# Substitutions in a minibinder against a DUF4274 domain-containing protein

The target was a DUF4274 domain-containing protein from Gammaproteobacteria.

Target sequence: MATDTEILADTPSDDLRQLALTYNWDDGFSFPTRIADHPNCDLAVALELFWLANSDAVYLGDSHKTSYNTFSQTLANRILNNHYSIGSGSFELPLTKVQVYNFRQRGLPDIFPTNINGVQA

Starting binder sequence: QSRLLREGGPNFSPEAIAKYEEIDRKREEMEKNGVTEEELDKLWDLYQELEPLLSEGSELNARREYFIFASRVKREMR

Co-folded model of the target and the binder:
Amino acid sequence: MATDTEILADTPSDDLRQLALTYNWDDGFSFPTRIADHPNCDLAVALELFWLANSDAVYLGDSHKTSYNTFSQTLANRILNNHYSIGSGSFELPLTKVQVYNFRQRGLPDIFPTNINGVQA
Amino acid sequence: QSRLLREGGPNFSPEAIAKYEEIDRKREEMEKNGVTEEELDKLWDLYQELEPLLSEGSELNARREYFIFASRVKREMR
């Protein structure tokens, strides 16, 4: 489908982010995995995928559904192990200060509810 | 009107449909009256109530819908 032809070796991080934001998650996790594995997937894109894939709930043990567990756990571990670098992509956390506080109180690591300001090359 | 309601309406439980309608009304109200962090907090809570009512793919699509809306309005709030 359209997702298979839209990722190239040099697809920039902003385009990867837009693909994540337009993806229909009923189609499974192969395409999001291609994004997360892409050489231009920077920390901004990884964090977008983290929140889109309900990885906060998976990490905190809140999820009653498991189809995305493997994807979300892998992504969270990569982020925690500094697999992704700050690149040109930006990420603005779409949560309120209260929600961020609540996540932190429940033990969500600080890297996940973090805004990322991209750097220009 | 929510794209998720259109795409999955006949397959959604009555409880999920009612929650989507509540979310749509809340989003319309926020667009008319202005958006504050307090109102975004309330919208987030509605989406958290919706997610367990959906299939796993639809749950993530609802999460995406919230993030697109919240990201847009947070940029406009400055």

All structures and binding outcomes were predictions from a modeled interface, not measurements.

1. The binder substitutions E37K, E56I, A70E and K74E were together predicted to be tolerated, and the starting design remained the running best. In helix 4, I56 exchanged glutamate's contacts with target K65 through Y68 for packing against target F29, while E74 lost the hydrogen bonds to the target backbone at L93 and L95. K37 and E70 kept their predecessors' contacts. New hydrogen bonds from binder E51 to target N54 and binder Y66 to target Q99 may have offset the losses.

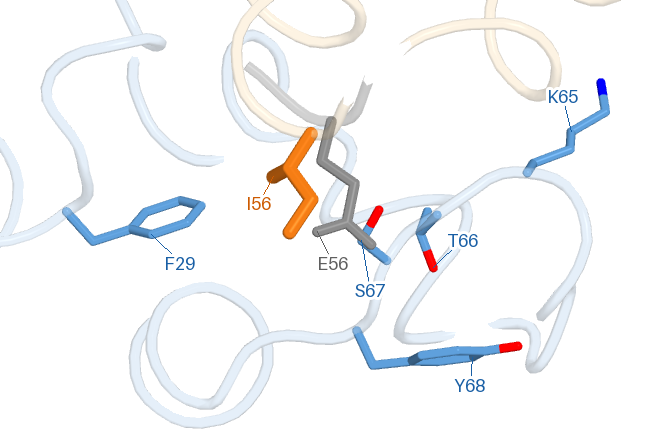
E56I, with the old side chain gray, the new one orange, and target F29 and K65 through Y68 blue. Only one of the repeated predictions is pictured each time, with dashes for its possible hydrogen bonds; the text follows the consensus of the predictions, so the two can differ.

2. L54Y, in the loop before helix 4, left predicted affinity about the same and was not kept. Both residues bonded to target K65 through their backbone, an interaction that needs no particular side chain.

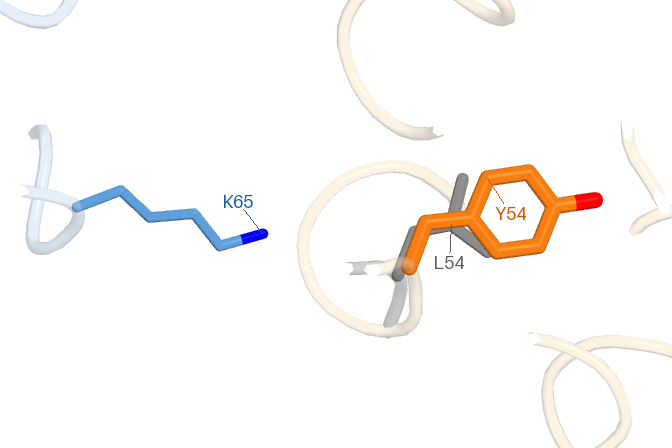
L54Y beside target K65.

3. The variant with W44N, S55T and A70I ranked worse. In helix 3, W44 had packed against target L95, Q99 and F103, whereas the small, polar asparagine only grazed the target. Binder D41 also lost its hydrogen bond to target Q99. Contacts at positions 55 and 70 changed little, making the missing aromatic ring the likeliest cause, though it was not tested alone.

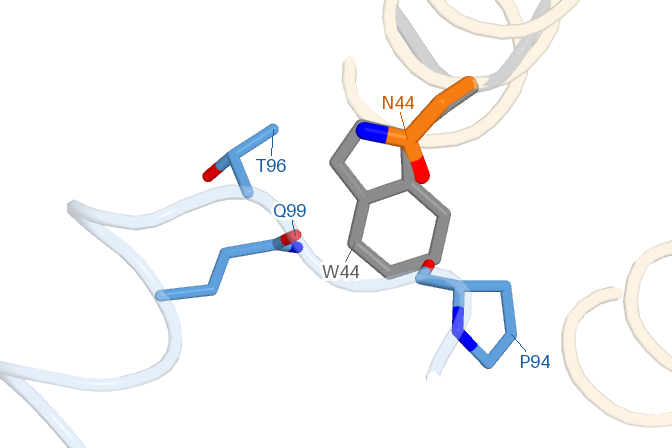
W44N near target P94, T96 and Q99, with the old binder superimposed on the new pose.

4. S71R was predicted to be advantageous and entered the running best. From helix 4, serine had scarcely reached the target. Arginine formed a salt bridge with target E48, bonded to the backbone of target E92, and lay against E92 and P94. Its reach and charge apparently outweighed both the nearby positive charge of target R17 and the loss of packing by binder K74.

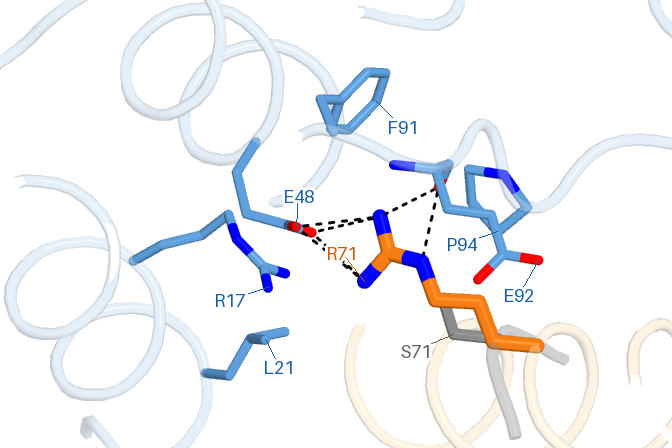
S71R among target R17, E48, E92 and P94.

5. N61E, in helix 4, underperformed the running best in silico. Asparagine had hydrogen-bonded to target N24 and the backbone of target W25, packing against both residues. Glutamate lost the N24 bond and the W25 packing, suggesting that a longer, charged side chain fitted less well than the compact amide.

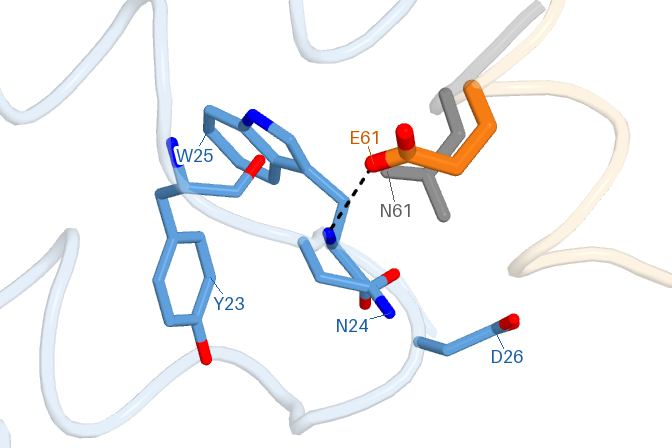
N61E beside target N24, W25 and D26.

6. The predicted effect of N61R was also negative. Arginine only brushed target N24 and D26, preserving none of asparagine's hydrogen bonds. Since either charge ranked worse, the position probably depended on size and bonding geometry.

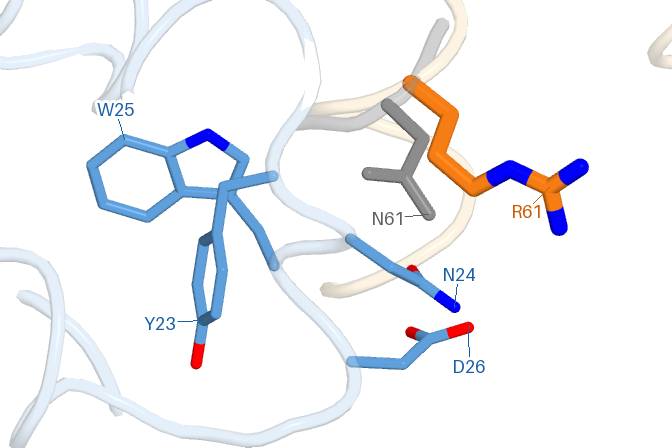
N61R with target Y23 through D26.

7. Together, E37K, L40E and R63E were predicted to be severely damaging. The variant could not be placed reliably on the target, so its contacts were unknown. Binder R63, in helix 4, had formed a salt bridge with target D56 and hydrogen bonds to target W51 and N54, while L40, in helix 3, had rested against target T96. Glutamate at 63 could have repelled target D56, but the other substitutions may have contributed.

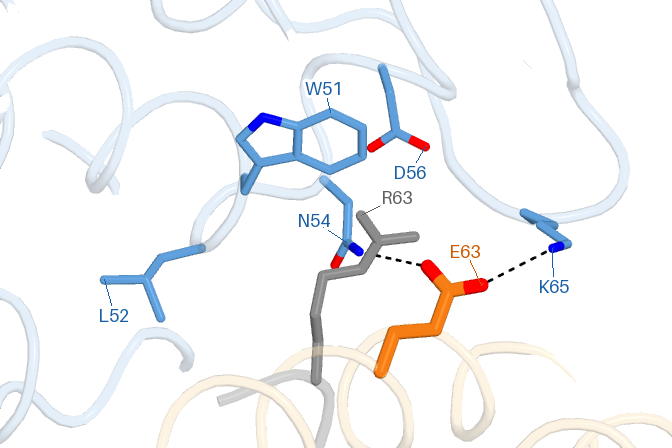
R63E with target W51, L52, N54 and D56.

8. The combination of N11K, M30Y and R64Q ranked better and became the running best. Positions 11 and 30, in helices 1 and 2, had no stable contact with the target. In helix 4, Q64 retained packing against target L21 and L52, while the hydrogen bonds to the target backbone shifted from T22 and Y23 to A20, L21 and Y23. The shorter amide may have suited this helix end better, although its contribution was not isolated.

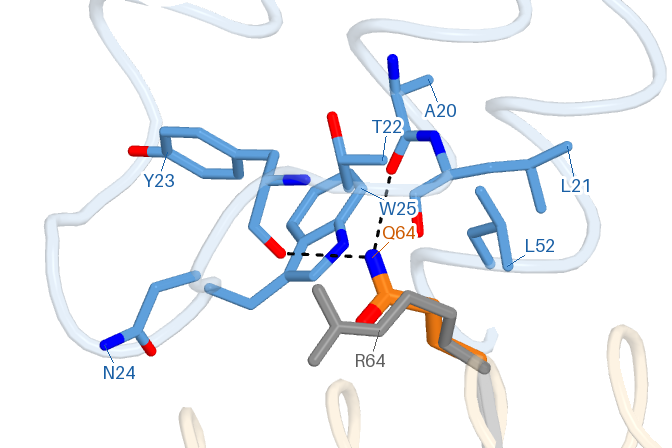
R64Q beside target A20, L21, T22, Y23 and L52.

9. Predicted affinity was higher with G8K, E51S, S58D and K74M, all of which were carried forward. K8, in helix 1, gained a salt bridge with target D26. M74 packed against target P94 and L95, a nonpolar patch with which lysine had kept only marginal contact. S51 preserved the backbone bond to target K65, whereas D58 gave up a backbone bond to target D26 and placed a like charge near it. K8 and M74 were thus plausible, but unseparated, sources of the gain.

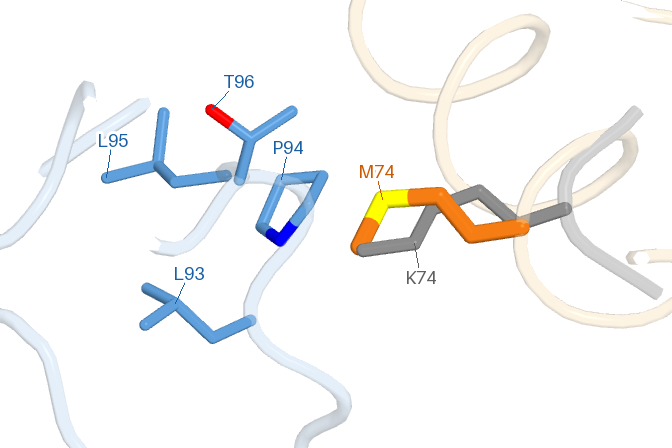
K74M with target L93 through T96.

10. A variant carrying L54Y, D58Y and E59V underperformed in silico. In helix 4, E59 had made a salt bridge with target K65 and hydrogen bonds to target N54 and Y68, which valine could not supply. Y58 regained a backbone bond to target D26, but Y54 lost contact, and binder E56 lost bonds to target T66 and S67. As L54Y had earlier been tolerated alone, E59V was the more probable cause.

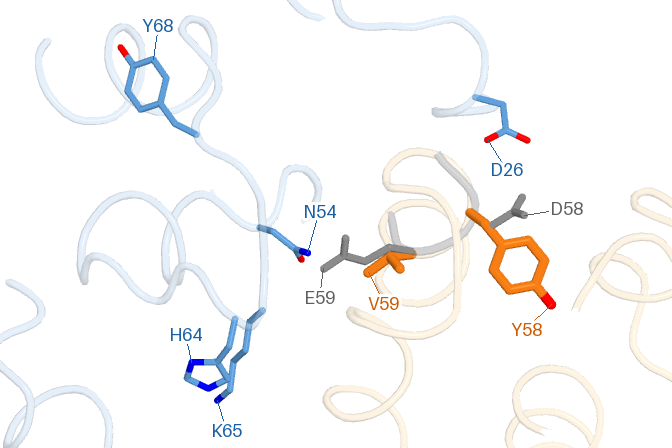
E59V and D58Y with target D26, N54, K65 and Y68.

11. P14K was predicted to be neutral and was not retained. Neither residue at this helix 2 position made lasting contact with the target.

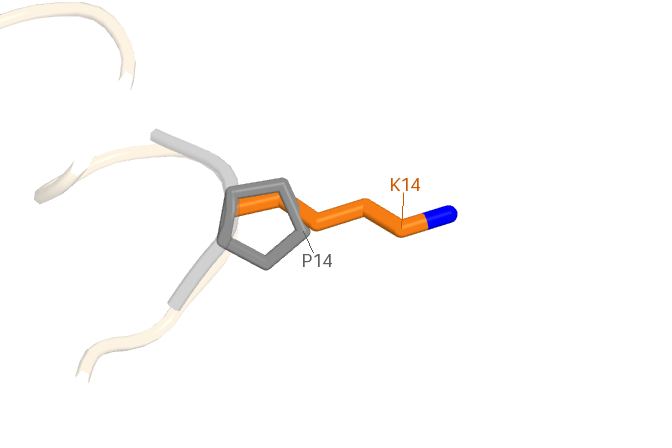
P14K, with no target residue near enough to draw.

12. I68W, in helix 4, ranked level with the running best, which stayed unchanged. Isoleucine had only skimmed target L21, whereas tryptophan packed against target Q18 and L21 and bonded to the L21 backbone. The contacts did not explain the lack of benefit.

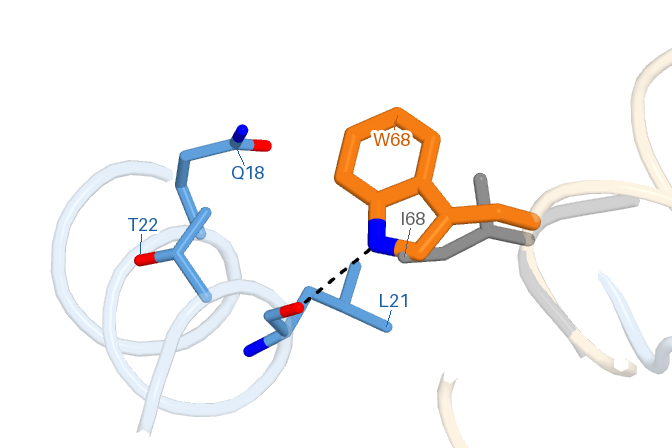
I68W beside target Q18, L21 and T22.

13. P10A, D41N, S51K and F67I were jointly predicted to be tolerated but were not adopted. In helix 4, I67 met target W51, L52 and P94 as phenylalanine had, suggesting that a nonpolar side chain sufficed without a ring. N41 and K51 lost hydrogen bonds to target Q99 and K65, respectively, and position 10 stayed off the interface. A new bond from binder E37 to the backbone of target K97 may have compensated.

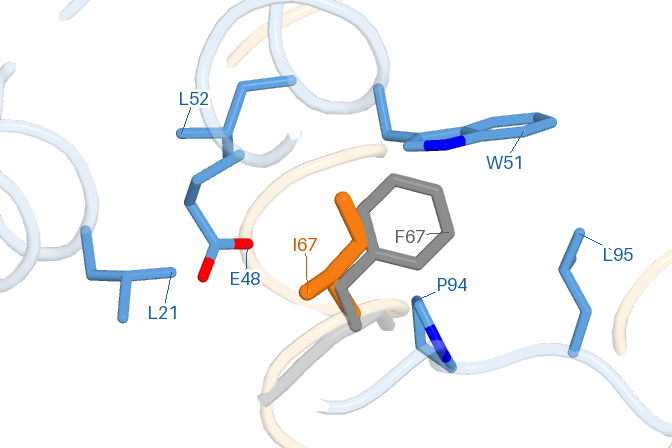
F67I among target W51, L52 and P94.

14. With N61H, predicted affinity was far lower. Histidine maintained the interactions with target N24 but lost both the packing and the backbone bond at target W25. Lost W25 packing was common to the replacements at this position and probably mattered, though the contacts did not explain why histidine cost more than arginine.

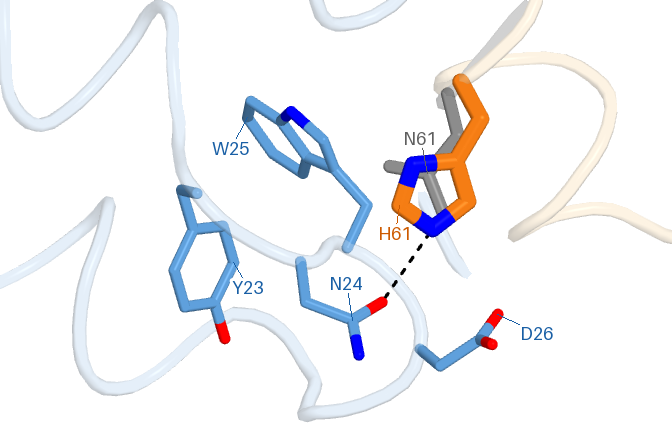
N61H beside target N24 and W25.

15. The set S51D, L60M and N61W ranked far worse. D51 kept the backbone bond to target K65, and M60 kept leucine's packing against target W25, F29, A53 and Y68. W61, like histidine, held target N24 but lost W25, which pointed to the ring at position 61 as the likely problem.

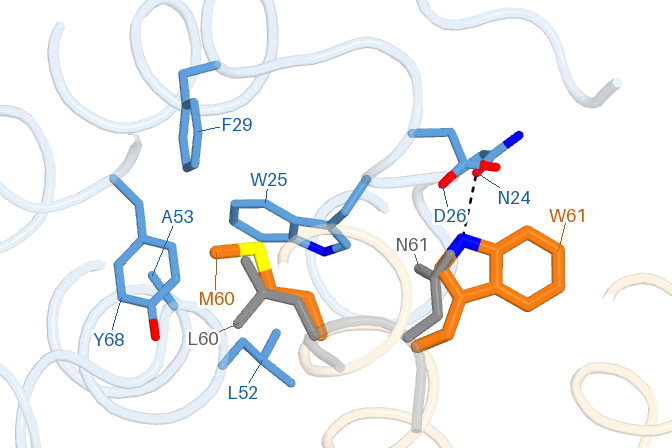
L60M and N61W with target N24, W25, F29, A53 and Y68.

16. For L40F, W44Y, R63H and R71Q, the predicted effect was strongly negative. H63 lost arginine's hydrogen bonds and its salt bridge with target D56. Q71 bonded to target R17 but gave up the salt bridge with target E48 and the packing on E92 and P94. Y44 no longer reached target F103, while F40 still met target T96. Removing both arginines probably mattered, but the individual costs could not be separated.

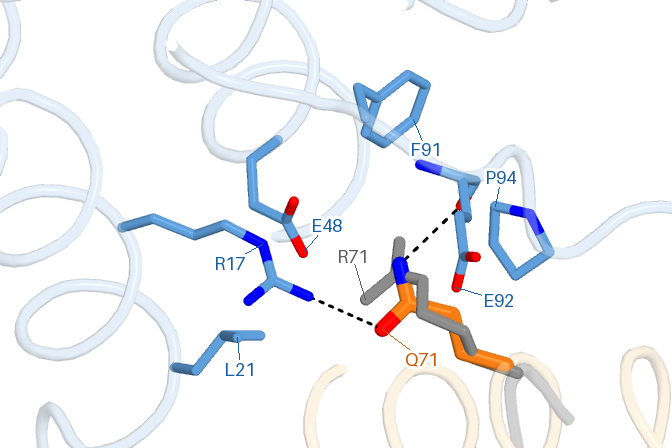
R71Q among target R17, E48, E92 and P94.

The best design overall was variant 9, which carried G8K, N11K, M30Y, E51S, S58D, R64Q, S71R and K74M. It ranked far better than the start, and its interface was predicted with confidence.

Final binder sequence: QSRLLREKGPKFSPEAIAKYEEIDRKREEYEKNGVTEEELDKLWDLYQELSPLLSEGDELNARQEYFIFARRVMREMR

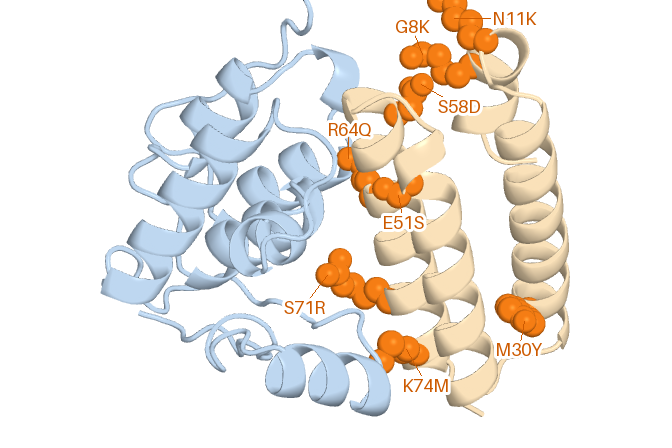
The final complex, with the target pale blue, the binder pale orange and side chains differing from the start as orange spheres.

The predictions favored an interface carried by binder helix 4 and supported by helix 3. Single substitutions gave the clearest preferences: asparagine at 61 against target N24 and W25, and arginine at 71 reaching target E48. Combined substitutions suggested arginine at 63 for target D56, glutamate at 59 for target K65, and tryptophan at 44 for target Q99 and F103. Glutamine at 64, methionine at 74 and lysine at 8 accompanied gains, while nonpolar side chains at 60 and 67 covered the target's hydrophobic patches. The predictions disfavored charged or bulky residues at 61, as well as variants that removed the charge at 59 or 63 or shrank the side chain at 44. Added bulk alone at 54 or 68 brought no predicted benefit.